# A helical minibinder for a CopG-type ribbon-helix-helix protein

## The target and its site

The target is a ribbon-helix-helix protein with a CopG domain; the sequence used here may be one domain of it. Proteins of this family are best known as small DNA-binding regulators. The binder is a 94-residue helical minibinder. Everything reported here, structures and outcomes alike, is a model's prediction, and nothing has been measured at the bench.

Target sequence: MTEVAVSTRISRDTKALVEDLMREERIDRSAALRKLLHLGVDEYRRRKALDALAAGRVSFGEAAEIAGLTLWEFRELVKDRKVRWVAGGVVEDVKRGLGGR

Starting binder sequence: MSLIEELRRLLEELKREVRRGRRGREIREIVRELFAALRELMRGAPPANLLEMMDQMYDEFEEAVKNGNEEKEEEKAIEIMAFAEELLEALEDA

Backbone model:
């Protein structure tokens, strides 16, 4: 058994959203909470990976591992989120070189 | 054909072949041509850390080819492709 029980308190607004999800997808409360937690964990990993990539702290491949995505999926994420990971100063230097041709 | 147009064409070709799961000499030739075009683009004195990053990606790709590590080879090809795409897009936006 690899699952654990966790408990916490949530706001009434959050409870209402959980209940909306239960109704919309016809799932019980535990399933709705698990779904929302998995979505949050996925988003947290993706944000962490994109921040590290943009800051130059990790390679592209390392960032994909942090995000829990294949390299192809991570490439799509980077494009969708419009994350710049090649610094703007680089762009100006390249343009200067092209202009000298 | 301009260097930018050549980069765009090579990127689309590489994307197509990677999506198809193509392996071997054809992918390697596209990657090598793409890297040569990237090096030419950088001839105008880019920041040293960018050149180091580019050269390291390429060296790792060629090492994977030498070692017969097909998984690593594909990973590095995708990484080189993503870098070229980002650079091309940034140049078009600037």
């Amino acid at each position: 058994m690899t699952e654990v029980a966790v408990s916490t308190r949530i706001s009434r607004d959050t409870k209402a959203l959980v209940e909306d999800l239960m109704r919309e997808e016809r799932i019980d409360r535990s399933a709705a909470l698990r779904k929302l937690l998995h979505l949050g964990v996925d988003e947290y990993r993706r944000r962490k990976a994109l921040d590290a990539l943009a800051a130059g702290r990790v390679s592209f491949g390392e960032a994909a591992e942090i995000a829990g995505l294949t390299l192809w999926e991570f490439r799509e994420l980077v494009k969708d989120r419009k994350v710049r990971w090649v610094a703007g100063g680089v762009v100006e230097d390249v343009k200067r070189g092209l202009g000298g041709r | 054909m301009s260097l930018i147009e050549e980069l765009r064409r090579l990127l689309e070709e590489l994307k197509r072949e990677v999506r198809r799961g193509r392996r071997g000499r054809e992918i390697r030739e596209i990657v090598r041509e793409l890297f040569a075009a990237l090096r030419e683009l950088m001839r105008g004195a880019p920041p040293a850390n960018l050149l180091e990053m580019m050269d390291q990606m390429y060296d790792e790709f060629e090492e994977a080819v030498k070692n017969g590590n097909e998984e690593k080879e594909e990973e590095k090809a995708i990484e080189i492709m993503a870098f070229a795409e980002e650079l091309l897009e940034a140049l078009e936006d600037a």

The site on the target combines greasy and charged surface. F60, L71 and W72 form one nonpolar area, W85 and V86 lie in a loop, and V90, V91, V94 and L98 line a helix. Around them sit the positive charges of R75, K79, R84 and K95, with the negative charge of D93 nearby.

The binder's helix 4 supplies most of the starting contacts. I78 meets target L71, F83 and E86 meet the W85 loop, and E85, E89 and D93 pair with target R75, K79 and R84. Helices 1 to 3 add a smaller, mostly nonpolar edge. Each trial below is compared with the parent sequence, meaning the best design so far.

## Trial 1: L87F

Modeling suggests that, upon L87F, the binder gains affinity for the target. F87 joins the parent sequence.

Position 87 is on helix 4, facing the target's valine-lined helix. L87 only grazes V90 and V94 there, while F87 rests firmly against V91 and V94. The likely reason is size: a larger nonpolar side chain covers more of a nonpolar surface. Elsewhere, binder E89 also gains a salt bridge with target R84.

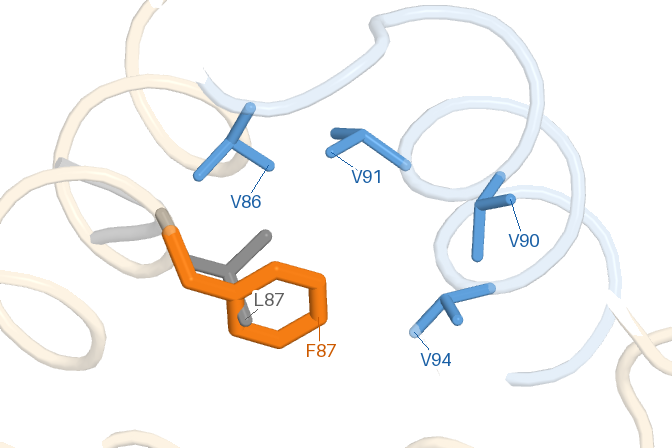
Close-up of L87F, with the old side chain gray, the new one orange and target residues V86, V90, V91 and V94 blue. Dashes in these pictures mark polar contacts in a single prediction; a bond that most other predictions lack is treated as absent in the text.

## Trial 2: I78F and E79D

Following I78F and E79D together, this binder is predicted to bind the target more tightly. Both swaps are carried forward.

These neighbors sit on helix 4. I78 touches only target L71, whereas F78 reaches F60, L71, W72 and R75. The shorter D79 gives up E79's packing on F60 and L71 but keeps its side-chain hydrogen bond to the backbone of G61. The broad aromatic surface of F78 probably suits this greasy patch, though the trial does not separate the two swaps. Some contacts are traded as well: binder E85 gains a salt bridge with target K79, and E89 loses the one with R84.

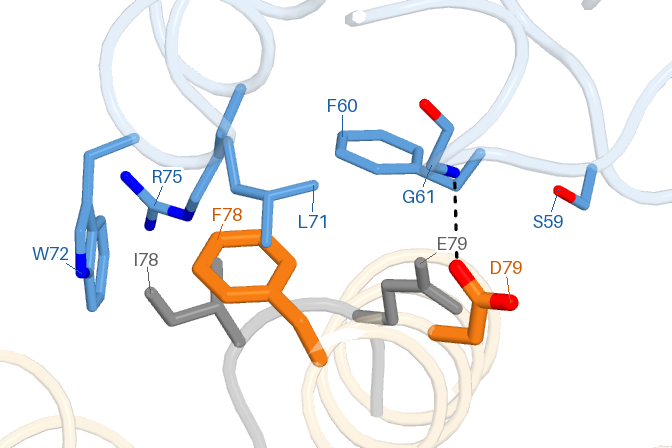
Close-up of I78F and E79D, with target residues S59, F60, G61, L71, W72 and R75.

## Trial 3: I4V and D79I

The pair I4V and D79I, compared with the parent sequence, is predicted to reduce affinity for the target. The parent sequence stands.

I4, on helix 1, packs against target L98, and the shorter V4 hardly reaches it. On helix 4, I79 gains packing on F60 but has no polar group to replace D79's hydrogen bond to the G61 backbone. That lost bond may matter, though I4V could contribute too. F78 also loses its contact with F60, and M81 its contact with W72.

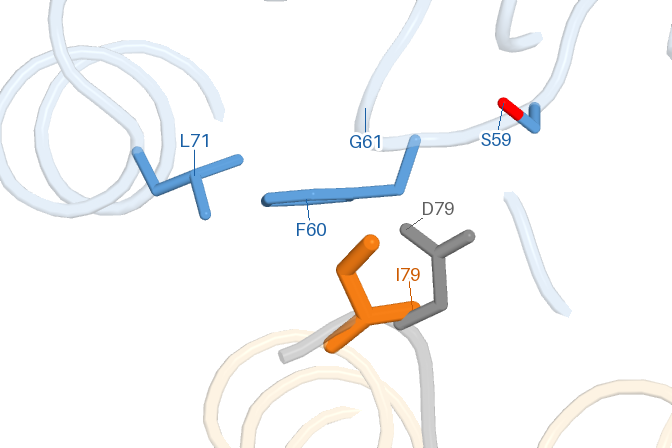
Close-up of D79I, with target residues S59, F60, G61 and L71.

## Trial 4: L41I, M42R and D79N

The binder is changed by L41I, M42R and D79N. What follows for binding is a predicted impairment, so none of the three is kept.

On helix 2, I41 still packs on target L98 and adds V94. M42 has a light touch on V94, and R42 finds no lasting partner. On helix 4, N79 keeps the side-chain hydrogen bond to the G61 backbone. The contacts explain little here; one possibility is that a charged arginine fits poorly beside a nonpolar valine.

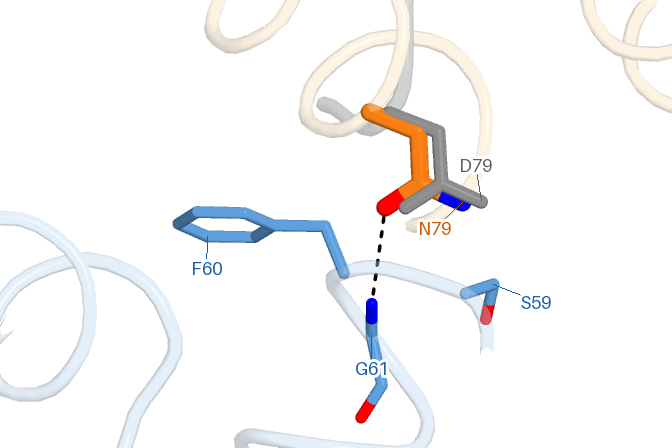
Close-up of D79N, with target residues S59, F60 and G61.

## Trial 5: A82L and D93V

Once A82L and D93V are made, the interaction with the target is predicted to be severely undermined. The parent sequence is unchanged.

Both positions are on helix 4. A82 is a small residue resting against target F60 and W85, and D93 forms a salt bridge with R84. The model cannot place the altered binder with confidence, so there are no new contacts to read. Leucine may be too bulky for the space A82 fills, and valine cannot replace D93's charge, but the two effects are not separated.

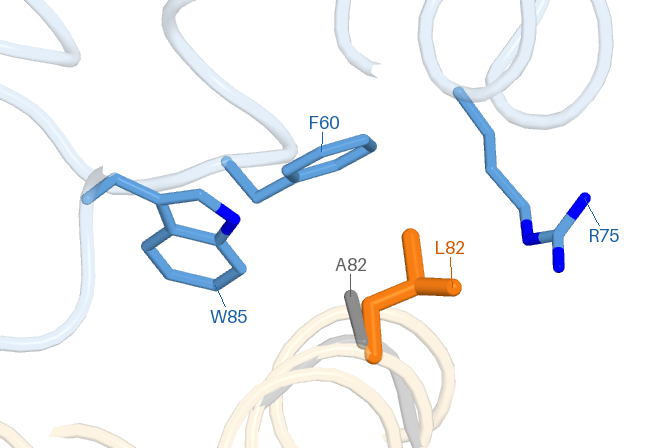
Close-up of A82L, with target residues F60, R75 and W85.

## Trial 6: K15I, F78Y and E86W

Modeling suggests that, upon K15I, F78Y and E86W, the binder loses much of its affinity for the target. All three are dropped.

K15, on helix 1, lies near target R75, a pairing of like charges that isoleucine would remove. F78 covers F60, L71, W72 and R75. E86 bonds with R84 and the W85 backbone while packing on W85 and V86. No reliable placement emerges for the new side chains. A large, mostly nonpolar tryptophan may be a poor substitute for E86's polar contacts, but any of the three swaps could be responsible.

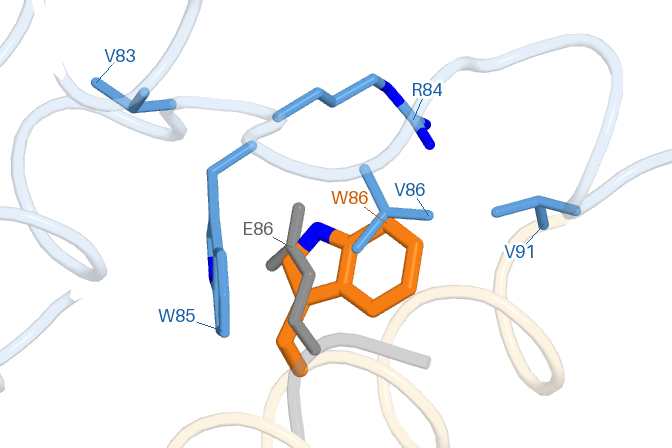
Close-up of E86W, with target residues V83, R84, W85, V86 and V91.

## Trial 7: A45T and F83Y

Following A45T and F83Y, this binder is predicted to bind the target more tightly. T45 and Y83 enter the parent sequence.

A45 is in the loop after helix 2 and has no lasting contact with the target; T45 packs on target D93. On helix 4, Y83 keeps the contacts F83 has with W85 and V86. The new threonine contact is a plausible source of the gain, but the swaps are tested together. The trade is not all one way, since E86 loses its hydrogen bond to the W85 backbone.

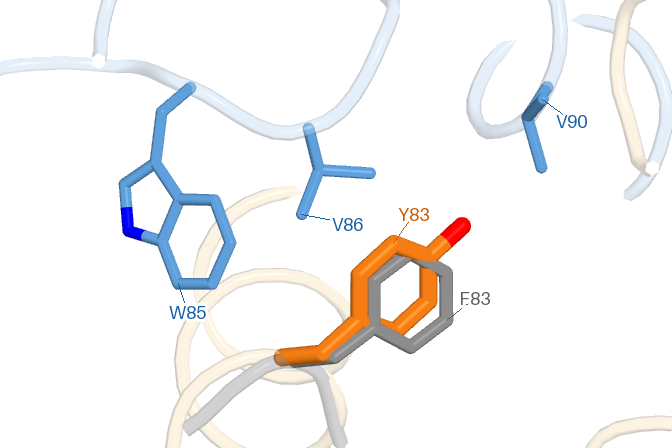
Close-up of F83Y, with target residues W85, V86 and V90.

## Trial 8: L51F, F78I and E86L

The set L51F, F78I and E86L, compared with the parent sequence, is predicted to reduce affinity for the target sharply. The parent sequence stays.

L51, on helix 3, packs on target V90. F78 spans the F60, L71, W72 and R75 patch, and E86 lies along R84, W85 and V86. With all three replaced, the model offers no trustworthy pose. Isoleucine has less surface than phenylalanine and no aromatic ring, which may cost contact at position 78, though the blame cannot be assigned.

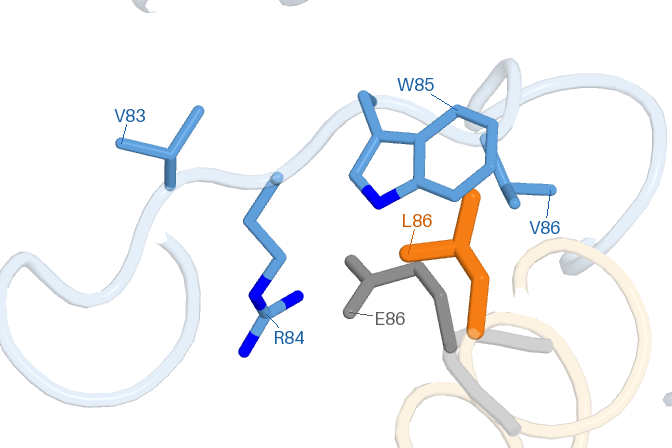
Close-up of E86L, with the variant laid onto the earlier design's pose and target residues V83, R84, W85 and V86.

## Trial 9: L50I and Y83F

The binder is changed by L50I and Y83F. What follows for binding is, by prediction, no net effect, and the parent sequence keeps L50 and Y83.

L50, on helix 3, only brushes target G89 and V90. I50 packs on V86, A87 and V90. F83 holds the same W85 and V86 contacts as Y83, and E86 regains its hydrogen bond to the W85 backbone. These extra contacts bring no predicted gain, and nothing in the modeled interface shows why.

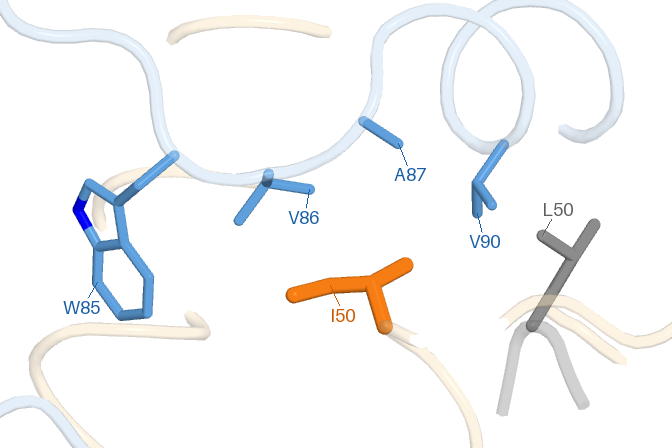
Close-up of L50I, with the old binder laid onto the new pose and target residues W85, V86, A87 and V90.

## Trial 10: F78V and D79Q

Once F78V and D79Q are made, the interaction with the target is predicted to be heavily undermined. Neither swap is kept.

F78 touches F60, L71, W72 and R75, and D79 bonds to the G61 backbone. The variant has no dependable pose, so the fate of those contacts is unknown. Valine is much smaller than phenylalanine and probably cannot cover the same patch; the part played by glutamine remains open.

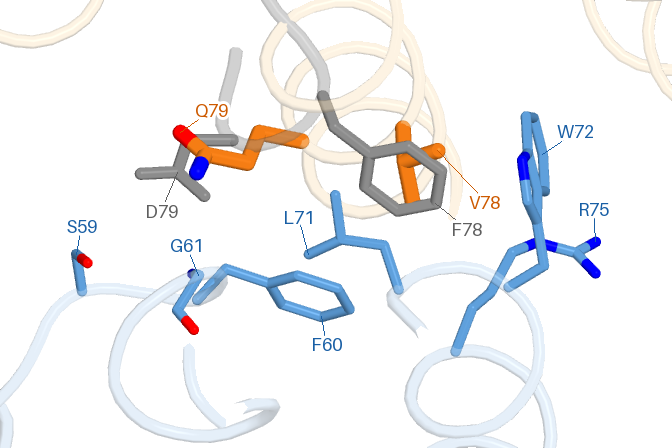
Close-up of F78V and D79Q, with target residues S59, F60, G61, L71, W72 and R75.

## Trial 11: R19W, M81I and A90I

Modeling suggests that, upon R19W, M81I and A90I, the binder loses a great deal of affinity for the target. The parent sequence carries on.

R19, on helix 1, and M81, on helix 4, both pack on target W72, with R19 also close to the like charge of R75. A90, farther along helix 4, sits against V91, and its backbone hydrogen-bonds to K95. The model settles on no clear arrangement for the variant. Isoleucine's added bulk at position 90 is one possible cause among three.

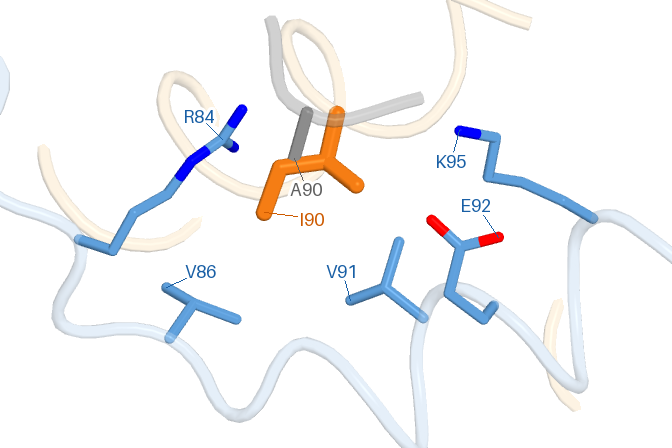
Close-up of A90I, with target residues R84, V86, V91, E92 and K95.

## Trial 12: R19E and D93L

Following R19E and D93L, this binder is predicted to bind the target far less tightly. Both swaps are set aside.

Here the new contacts can be read. E19 still packs on target W72 and no longer places a positive charge near R75. At the end of helix 4, L93 barely meets R84, where D93 has a salt bridge, and the backbone bond from position 93 to K95 goes too. Losing a negative charge opposite R84 may contribute, but the size of the drop is not fully explained.

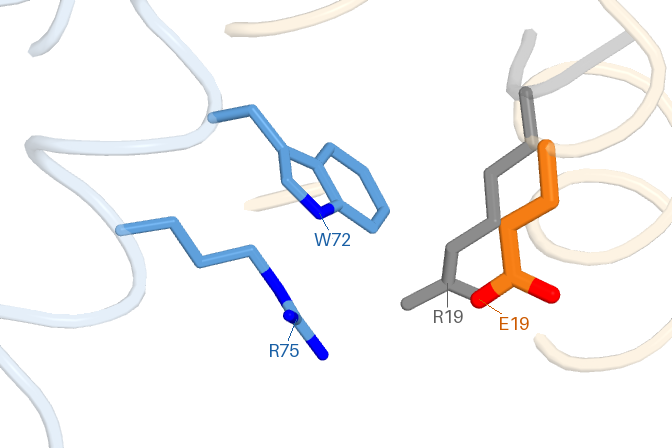
Close-up of R19E, with target residues W72 and R75.

## Trial 13: P46V

P46V, compared with the parent sequence, is predicted to reduce affinity for the target. P46 remains.

This swap is tested alone, so the effect belongs to it. P46 sits in the loop between helices 2 and 3 and packs on target D93. V46 has only faint contact with V90, D93 and V94. Nearby, T45 also leaves D93, while M42 and L51 lose V90. The weaker loop contact is a reasonable explanation, even though L41 gains L98 and E86 gains a bond to the W85 backbone.

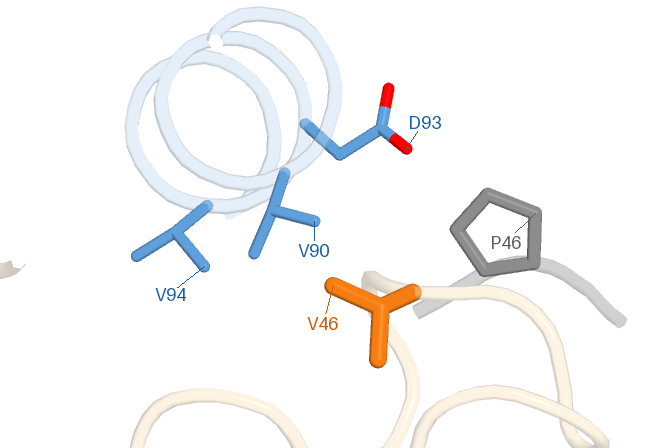
Close-up of P46V, with target residues V90, D93 and V94.

## Trial 14: M42L, M81Q and E86V

The binder is changed by M42L, M81Q and E86V. What follows for binding is a large predicted impairment, and the parent sequence is kept.

M42 packs on target V90, M81 on W72, and E86 along R84, W85 and V86. The variant's pose is too uncertain to show what replaces these contacts. Valine at 86 is short and has no polar group for the loop, which may hurt, but three swaps share the result.

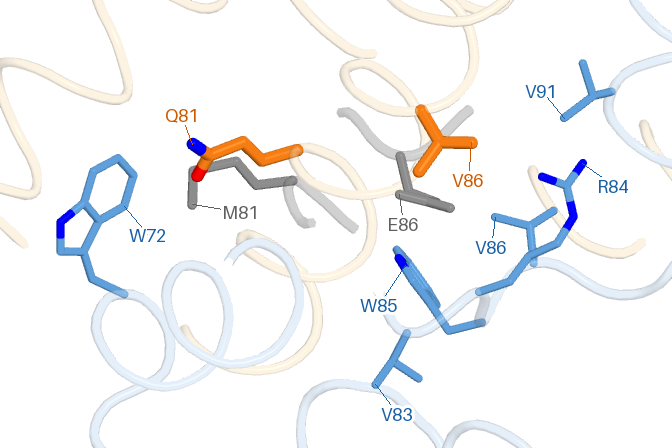
Close-up of E86V and M81Q, with target residues W72, V83, R84, W85, V86 and V91.

## Trial 15: G44R, F78I and A82E

Once G44R, F78I and A82E are made, the interaction with the target is predicted to be profoundly undermined. None is carried forward.

G44, in the loop after helix 2, has no steady contact with the target. F78 covers the F60, L71, W72 and R75 patch, and A82 nestles against F60 and W85. Again the modeled placement is unreliable. A larger, charged glutamate is an unlikely match for the two aromatic residues beside A82, though the other swaps may matter as much.

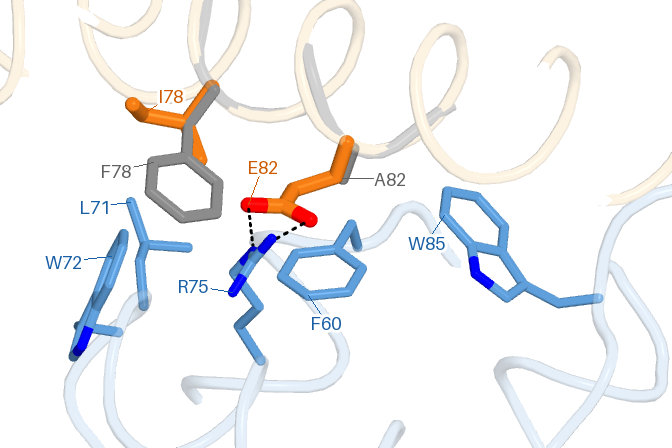
Close-up of F78I and A82E, with target residues F60, L71, W72, R75 and W85.

## Trial 16: L50R, E86Q and F87L

Modeling suggests that, upon L50R, E86Q and F87L, the binder gains affinity for the target. All three enter the parent sequence.

On helix 3, L50 only skims G89 and V90, whereas R50 packs on G89 and forms a salt bridge with target D93. On helix 4, the Q86 side chain hydrogen-bonds to the backbone of V83, W85 and V86 while still packing on the loop. L87 keeps V91 but gives up F87's contacts with V86 and V94, and binder D93 loses its salt bridge with R84. The opposite charges of R50 and target D93 offer a likely reason for the gain, but the trial does not isolate it.

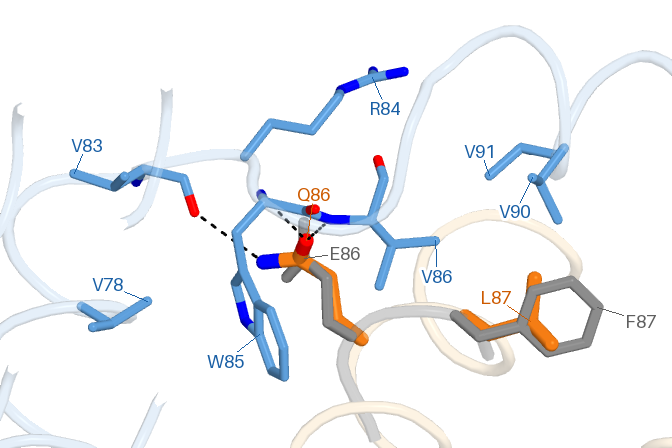
Close-up of E86Q and F87L, with target residues V78, V83, R84, W85, V86, V90 and V91.

## The final design

The design from trial 16 is the overall best, and it is predicted to bind far better than the starting one. It differs from the start at positions 45, 50, 78, 79, 83 and 86; position 87 is back to leucine.

Final binder sequence: MSLIEELRRLLEELKREVRRGRRGREIREIVRELFAALRELMRGTPPANRLEMMDQMYDEFEEAVKNGNEEKEEEKAFDIMAYAEQLLEALEDA

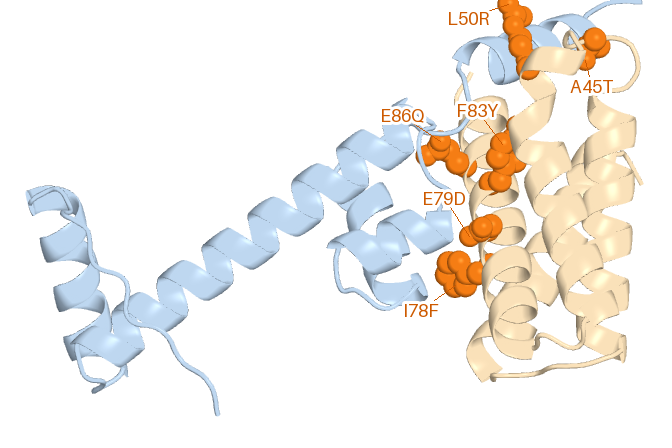
The whole final complex, with the target pale blue, the binder pale orange and the side chains that differ from the start shown as orange spheres.

## What this target wants from a binder

The predictions favor a helix 4 that carries most of the interface. Position 78 appears to want phenylalanine for the F60, L71, W72 and R75 patch: every later set that puts tyrosine, isoleucine or valine there does far worse, though never as a lone swap. Next to it, aspartate at 79 suits the G61 backbone. Asparagine keeps that bond in a set that still does worse, so the bond alone is not enough.

Position 82 seems to call for a small residue, since sets with leucine or glutamate fare far worse. At 83, an aromatic ring suits W85 and V86, with little sign of a preference between phenylalanine and tyrosine. Position 86 favors a polar side chain that can bond with the W85 loop: glutamate serves, glutamine appears in the best design, and sets with tryptophan, leucine or valine do far worse. Position 87 accepts leucine or phenylalanine against the valine-lined helix; phenylalanine helps when tested alone, yet leucine returns within a winning set.

Around this core, the predictions favor keeping P46, the one loop position where a loss is isolated, and placing arginine at 50 to meet target D93. Acidic residues at 85 and 89 match target R75 and K79. It also looks prudent to keep R19, M81, A90 and D93 of the binder, although their replacements are tested only in combination. What to avoid, above all, is bulk at 82, nonpolar side chains at 86 and, at 78, anything in place of phenylalanine.